# Reading a nanobody interface on the BclA C-terminal domain, one mutation at a time

The most distinctive residue of this site is an arginine: a positive charge on a target strand, with a tyrosine and a phenylalanine close by. A binder here has to satisfy a charge and cover greasy, aromatic surface at once. The target is the BclA C-terminal domain-containing protein from Eubacteriales, and the binder is a nanobody. Both the structures and the gains and losses in binding described here are a computational model's predictions; none of them has been observed in an experiment.

Target sequence: MANGTQITLKPGYYLVSYHVSVYLRSAGFMQVTPSYNGAPHLELGIYSRTSEASTVGGSNTIVISVPSDTNFTLTYNSNAMSVEGAATVSVVKLQA

Starting nanobody sequence: EVQLVESGGGLVQAGGSLRLSCVASGITLENHLLAWYRQPPGNERDWVATIVDDFLQYADSVKGRFTVSRDNAKNTLYLQMNSLEPEDTATYYCWDSEDNIWGQGTLVTVSS

Here is the predicted structure of the unmutated complex.
């Protein structure tokens, strides 16, 4: 699922937690990248690899500063056929 | 112990080409998701290109001009930069996602 999750955020500070899992039908990788404030942030992404057919996944929790309206988006990339992906995104606006 | 070292930066005229290298020590880069970032003067670090296995990804601003590649035998990541423009001026960094390690950077200056 490329560009499968998109959440619009107003200016503020947010705690964002995300979890992604998929079953890869062969050896390969899953790469999930968060994008916000007009840029992808690969260093905050989820990268998971398997040497055989298996479930891969991960999660991350970050605090972001949103100076102006932005979309928070997760994008997915892989070199193996995947089935039944699951993604959860939780966003909590923090009081300043 | 683990280190990434970029080289190949310098001053080049617009329209010119440069090839950057990122040599790893203390780790083996094979099967790692690796990326190039750049930081223009006075600006934030921007993603440029990513390589994982045979998959290559590029920022829109560099597609068709830059090529990322890897030589596993030399434990080295490369960035071939063609048709350089003044807006490509930046310090270029390599990044290894597996170890979350950044290089120290190599400066590229593109003059008009």
């Amino acid at each position: 699922m490329a560009n499968g999750t998109q959440i619009t955020l107003k200016p503020g500070y947010y705690l964002v937690s995300y979890h992604v899992s998929v079953y890869l039908r062969s050896a390969g990788f899953m790469q999930v990248t968060p994008s916000y404030n007009g840029a992808p942030h690969l260093e905050l992404g989820i990268y998971s690899r398997t040497s055989e057919a298996s479930t891969v996944g991960g999660s991350n929790t970050i605090v972001i500063s949103v100076p102006s309206d932005t979309n928070f988006t997760l994008t997915y990339n892989s070199n193996a056929m995947s089935v039944e992906g699951a993604a959860t995104v939780s966003v909590v606006k923090l009081q300043a | 112990e683990v280190q990434l070292v970029e080289s190949g930066g310098g001053l080049v005229q617009a329209g010119g080409s440069l090839r950057l290298s990122c040599v790893a020590s203390g780790i083996t880069l094979e099967n790692h998701l690796l990326a190039w970032y750049r930081q223009p003067p006075g600006n934030e670090r921007d993603w440029v290109a990513t390589i994982v296995d045979d998959f290559l990804q590029y920022a829109d601003s560099v597609k068709g001009r830059f090529t990322v590649s890897r030589d596993n035998a030399k434990n080295t990541l490369y960035l071939q930069m063609n048709s350089l423009e003044p807006e490509d001026t930046a310090t270029y960094y390599c990044w290894d996602s597996e170890d979350n390690i950044w290089g120290q950077g190599t400066l590229v200056t593109v003059s008009s």

Residues are numbered sequentially along each chain as shown, not by an antibody scheme.

## The site and the starting contacts

The arginine is target R49. In the starting model, binder D53 (CDR2) forms a salt bridge with it, and the backbone of binder N31 (CDR1) hydrogen-bonds to target Y47 and R49. Binder L33 (CDR1) rests on target Q31 and Y47, while V52 and F55 (both CDR2) cover target F29. On the other side, binder T50 (CDR2), W47 (framework) and W95 (CDR3) meet target L42, with W95 also touching target E43. Each candidate below changes the parent, meaning the best design so far.

## CDR1 beside Y47 and R49

The first candidate carries L33->F, in CDR1. It ranks worse than the parent, which is kept. Leucine had packed against target Q31 and Y47; with phenylalanine the model finds no placement it trusts. Both side chains are greasy, so the contacts do not explain the drop.

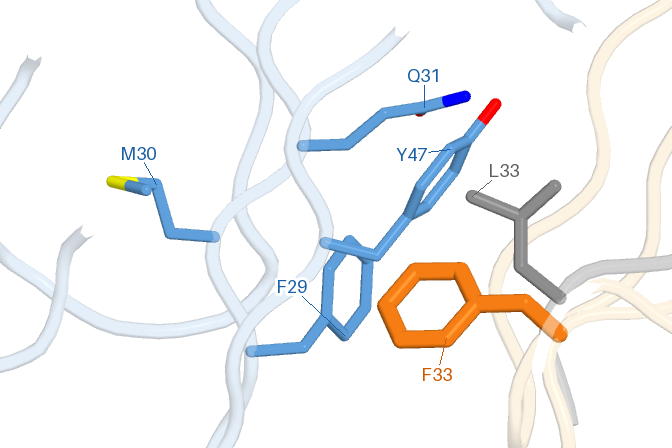
L33->F near target F29, Q31 and Y47, with the old side chain in gray, the new one in orange and the target's residues in blue. Only one of the repeated predictions is pictured each time, with dashes for its possible hydrogen bonds; the text follows the consensus of the predictions, so the two can differ.

Next come N31->D in CDR1 and V52->P in CDR2, made together. The predicted effect is negative, and the parent stays. N31 had supplied backbone hydrogen bonds to target Y47 and R49, and V52 had packed on target F29 and Y47; neither new residue gets a dependable pose. Proline's rigidity may disturb the loop, but the pair cannot be split into separate effects.

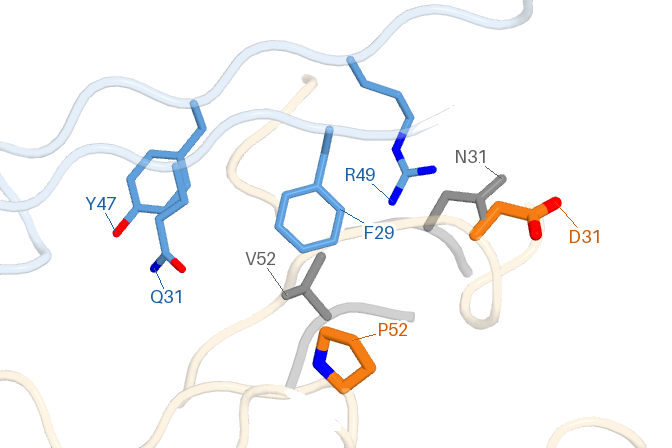
N31->D and V52->P near target F29, Y47 and R49.

The following candidate combines N31->Q in CDR1 with E98->L in CDR3. It ranks better and becomes the parent. Q31 keeps what N31 had: backbone hydrogen bonds to target Y47 and R49, and packing on R49. The visible change is at position 98, where glutamate had made only marginal contact with target Y47 and leucine now packs on it. Greasy contact with an aromatic ring may help, though this test does not isolate it.

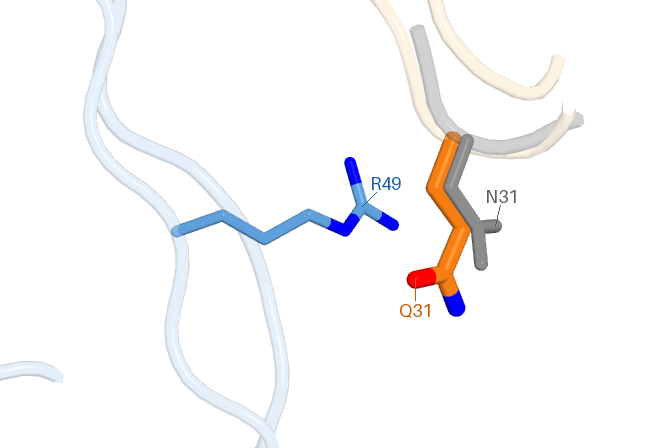
N31->Q beside target R49.

## CDR2 across F29, R49 and N79

D53->N and F55->I, both in CDR2, are tried together. This candidate scores far below the parent and is dropped. D53 had paired its charge with target R49, hydrogen-bonded to target N79 and touched F29; F55 had packed on F29 and N79. The model cannot place either replacement with confidence. Asparagine has no charge to offer R49 and isoleucine has no aromatic ring, so either loss could matter.

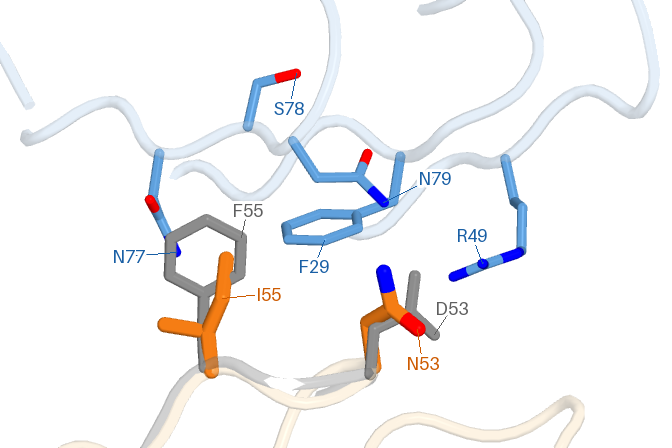
D53->N and F55->I, laid onto the parent's pose, near target F29, R49 and N79.

D53->S then tests position 53 alone. It ranks far worse, so the parent is unchanged. Serine is small and uncharged, and no reliable pose emerges for it. Losing the negative charge that faced target R49 is the likeliest reason.

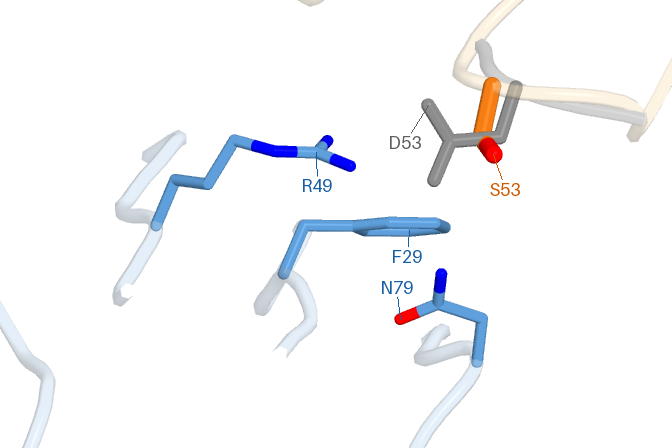
D53->S, laid onto the parent's pose, near target F29, R49 and N79.

## Between CDR1 and CDR3, around Y47

Back in CDR1, L33->E is the next mutation. The predicted effect is strongly negative, and the parent holds. L33 had packed on target Q31 and Y47, whereas the glutamate has no trustworthy placement. Swapping a greasy side chain for a negatively charged one probably gives up that packing.

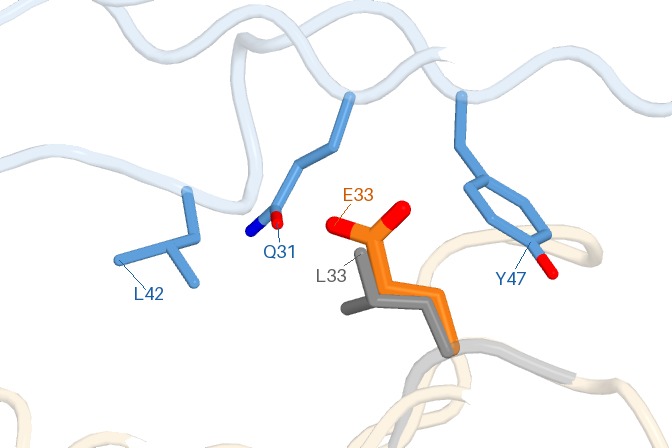
L33->E, laid onto the parent's pose, near target Q31, L42 and Y47.

L33->F returns, now with N100->G in CDR3. The candidate scores level with the parent and does not replace it. This time F33 is placed, packing on target F29 and Y47. Binder W95 and S97 also gain contact with Y47, but the Q31 backbone hydrogen bond to Y47 disappears, as do V52's packing on Y47 and D53's on F29. Position 100 has no steady target contact before or after. Gains and losses may simply offset each other.

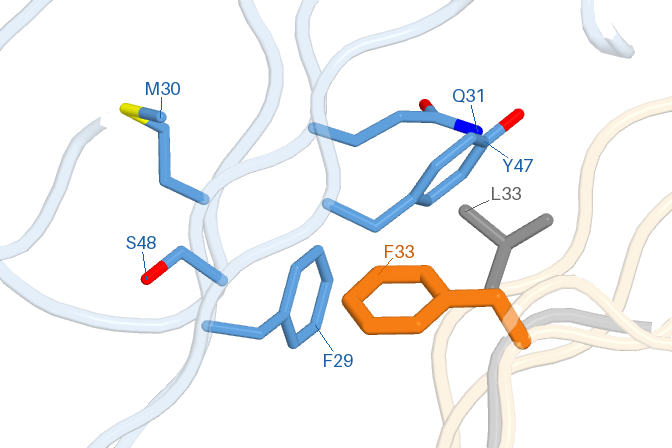
L33->F near target F29, Q31 and Y47.

Q31->N reverses one of the parent's own mutations. There is no real change in rank, and the parent keeps Q31. Asparagine makes the same backbone hydrogen bonds to target Y47 and R49 and the same packing on R49. The two side chains are chemically alike, which fits the result.

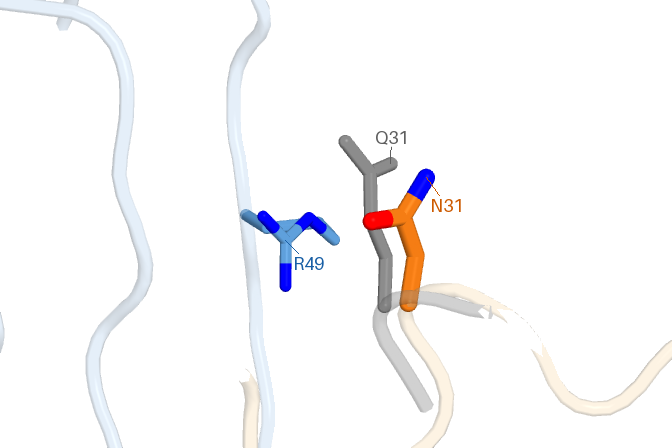
Q31->N beside target R49.

## The aromatic contacts of CDR2 and CDR3

F55->W, in CDR2, enlarges the ring system over target F29. It ranks about equal to the parent, which stays. The tryptophan still packs on F29 but touches target N77 instead of N79. Meanwhile D53 loses its contact with F29, and binder Q57 loses its hydrogen bond to target Q31. The larger aromatic surface may be paid for by those losses.

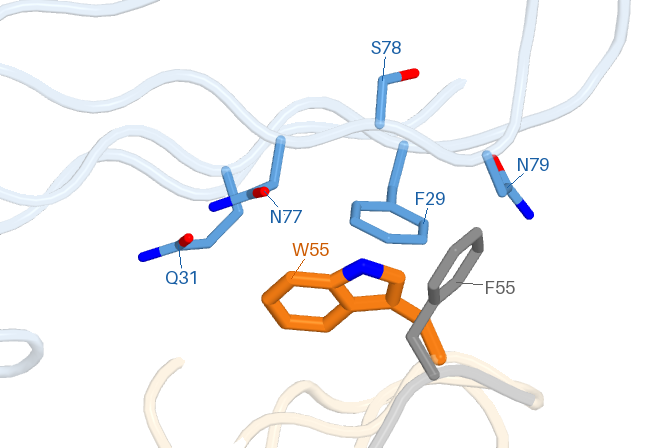
F55->W near target F29, N77 and N79.

F55->V in CDR2 is paired with W95->R in CDR3. The candidate falls far below the parent and is set aside. F55 had covered target F29 and N79, and W95 had packed on L42 and E43; neither substitute is confidently posed. Both mutations remove an aromatic ring, a plausible cause, but their shares are unknown.

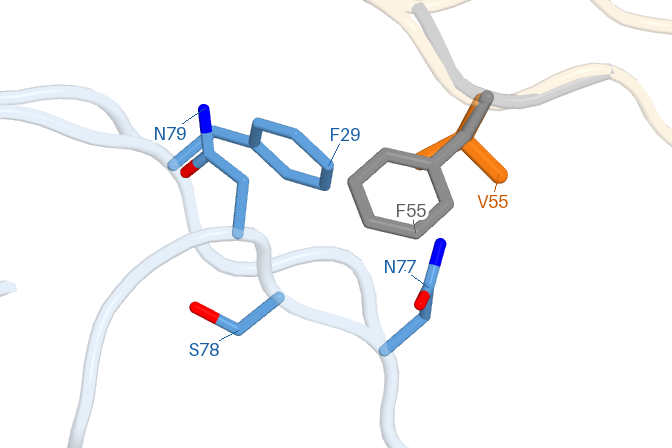
F55->V, laid onto the parent's pose, near target F29, N77 and N79.

V52->W and W95->K change CDR2 and CDR3 together. This ranks far worse, and the parent remains. V52 had packed on target F29 and Y47, W95 on L42 and E43, and the model commits to no pose for the replacements. Tryptophan may be too bulky at 52, and lysine lacks an aromatic surface at 95; the test cannot say which counts more.

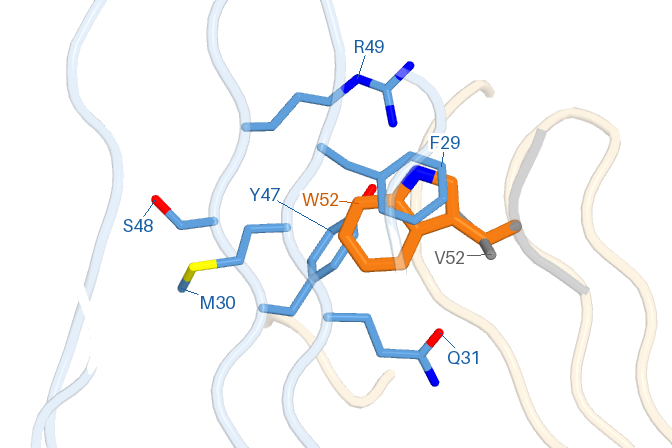
V52->W, laid onto the parent's pose, near target F29, Y47 and R49.

L98->A trims the CDR3 side chain. The predicted effect is close to nil, and the parent keeps its leucine. L98 had packed on target Y47, while the smaller alanine makes no steady contact. That packing therefore seems to contribute little here, so it is a weak explanation for the earlier gain at 31 and 98.

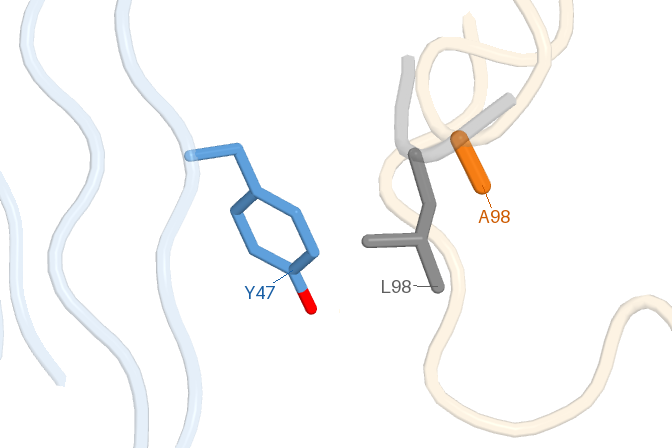
L98->A beside target Y47.

L33->I in CDR1 accompanies F55->E in CDR2. The result is far below the parent, which is retained. L33 had packed on target Q31 and Y47, and F55 on F29 and N79; both new residues lack a reliable pose. Isoleucine is close to leucine in character, so the charged glutamate facing F29 is the more suspect change, though unproven.

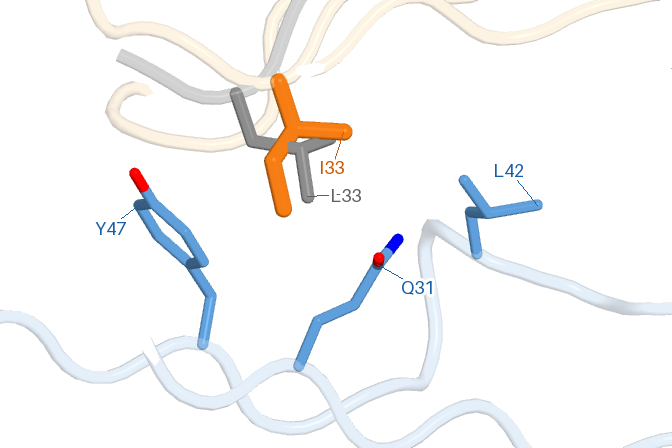
L33->I near target Q31, L42 and Y47.

## The center of the site: Q31, L42 and Y47

L33->R puts a long, positively charged side chain in CDR1. It ranks better and is the new parent. Where leucine only packed on target Q31 and Y47, R33 hydrogen-bonds to Q31 and packs on L42 and Y47. Binder Q57 gains a hydrogen bond to target N77, while D53 loses its packing on F29. Arginine's mix of reach and polarity probably suits this spot.

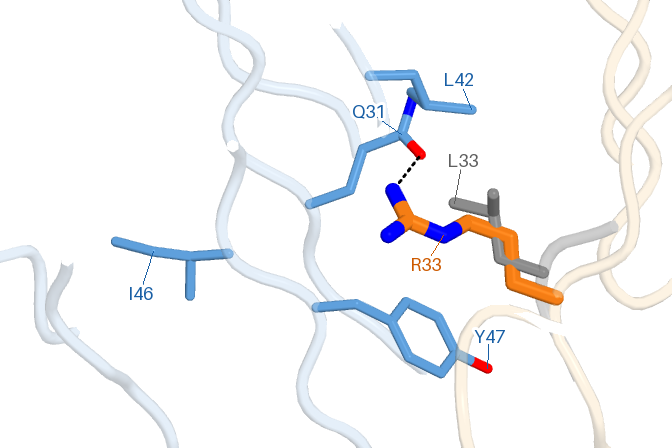
L33->R near target Q31, L42 and Y47.

T50->V, in CDR2, makes a small side chain fully nonpolar. It scores far above the parent and takes its place. Both residues pack on target L42, and W95 even loses its contact there, so the contact pattern alone does not account for the size of the gain. A greasier partner for a leucine is a reasonable inference.

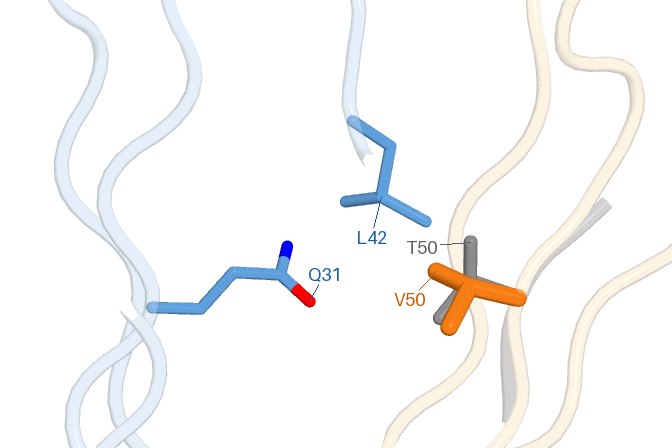
T50->V near target Q31 and L42.

## The edges of the site, and position 33 again

F55->W in CDR2 is combined with L98->E in CDR3, which restores the original residue at 98. The candidate ranks better and becomes the parent. W55 packs on target F29 and N77, just as F55 did in this parent. L98 had no steady contact, but E98 now hydrogen-bonds to target Y47, and the Q31 backbone gains a hydrogen bond to R49. The new polar contacts may help, though the two mutations are not separated.

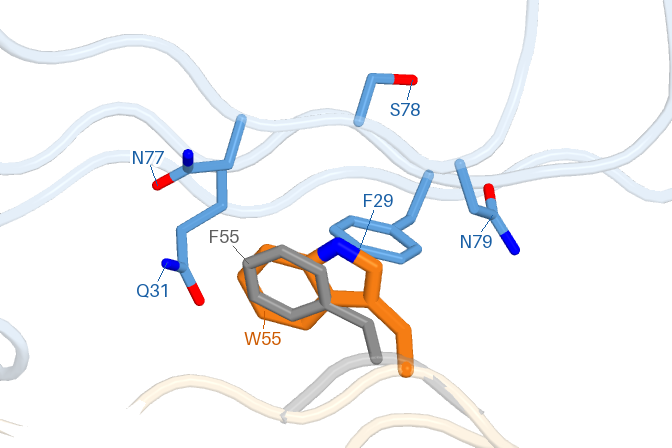
F55->W near target F29, N77 and N79.

R33->F puts an aromatic ring at the CDR1 position. It ranks far worse, leaving the parent in place. R33 had hydrogen-bonded to target Q31 and packed on Y47; F33 is not confidently placed. Phenylalanine's side chain cannot hydrogen-bond to Q31, which may be part of the cost.

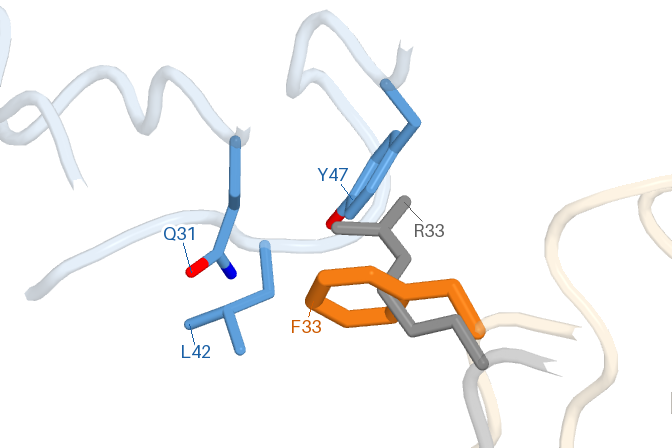
R33->F near target Q31, L42 and Y47.

R33->Q keeps a polar side chain but drops the charge. The predicted effect is again strongly negative, and the parent survives. Q33 still hydrogen-bonds to target Q31 and packs on Q31 and Y47. Q31 and D53 of the binder even gain contacts, with Y47 and R49 and with N79 respectively. Against that, W55 loses F29, and Q57 loses its hydrogen bonds to target Q31 and N77. Those CDR2 losses may explain the drop better than anything at position 33 itself.

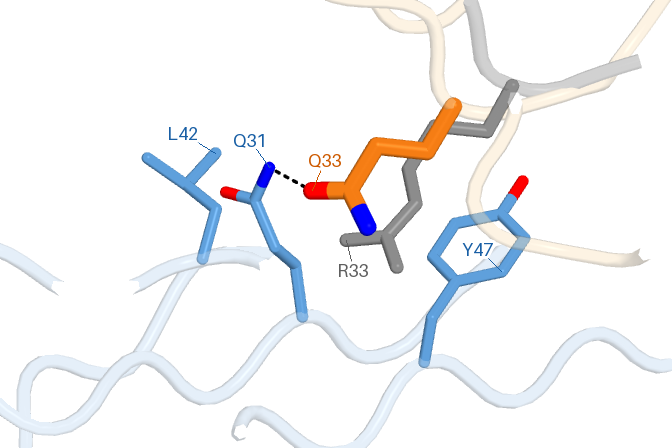
R33->Q near target Q31, L42 and Y47.

V52->E and D53->E sit side by side in CDR2. This candidate scores far below the parent, which stands. V52 had packed on target F29, and D53 had held the salt bridge with R49; neither glutamate is placed reliably. E53 keeps the negative charge, so a charge facing greasy F29 from position 52 is one suspect, but the longer side chain at 53 could also contribute.

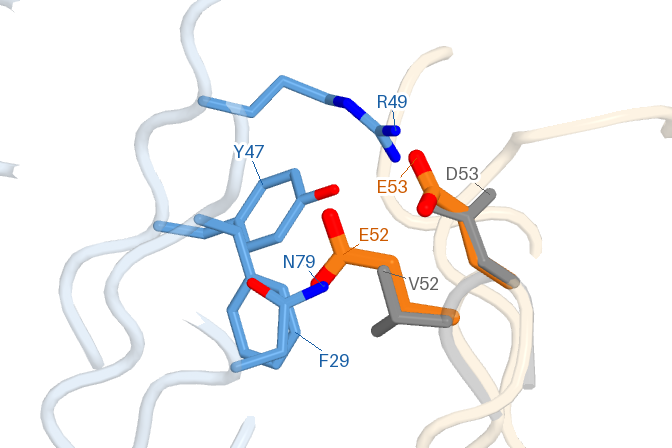
V52->E and D53->E, laid onto the parent's pose, near target F29, R49 and N79.

The best design overall is therefore the parent carrying Q31, R33, V50 and W55, with the original E98. It is predicted to bind far better than the start.

Final nanobody sequence: EVQLVESGGGLVQAGGSLRLSCVASGITLEQHRLAWYRQPPGNERDWVAVIVDDWLQYADSVKGRFTVSRDNAKNTLYLQMNSLEPEDTATYYCWDSEDNIWGQGTLVTVSS

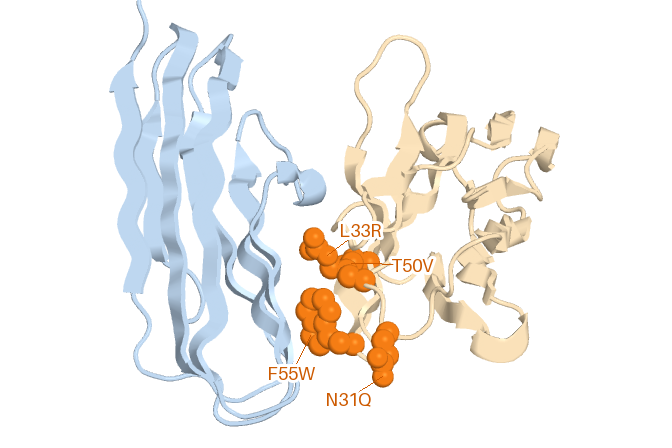
The whole final complex, with the target in pale blue, the binder in pale orange and the side chains that differ from the start as orange spheres.

## What this target wants from a binder

The predictions favor a negative charge opposite target R49. Aspartate at 53 fills that role, and serine alone costs a great deal; asparagine and glutamate also fail, but only alongside other mutations.

Over target F29, they favor an aromatic side chain at 55, either phenylalanine or tryptophan, and a compact greasy one at 52. Valine, isoleucine and glutamate at 55, and proline, tryptophan and glutamate at 52, all appear in losing pairs, so avoiding them is sensible but not proven.

Around target Q31 and Y47, arginine at 33 is the favored choice. Glutamate is a poor one, glutamine loses heavily when it replaces arginine, and phenylalanine never improves on its parent. Against target L42, valine at 50 is favored over threonine. Tryptophan at 95 also looks worth keeping, since arginine and lysine there occur only in losing pairs.

Some positions are more forgiving. Asparagine and glutamine at 31 are nearly interchangeable, because the backbone makes the hydrogen bonds. At 98, leucine and alanine rank alike, while glutamate can reach Y47 in the final design. Framework residues Y37 and W47, which contact target E43 and the P40 and L42 pair, were never varied, so their importance is an inference from contacts alone.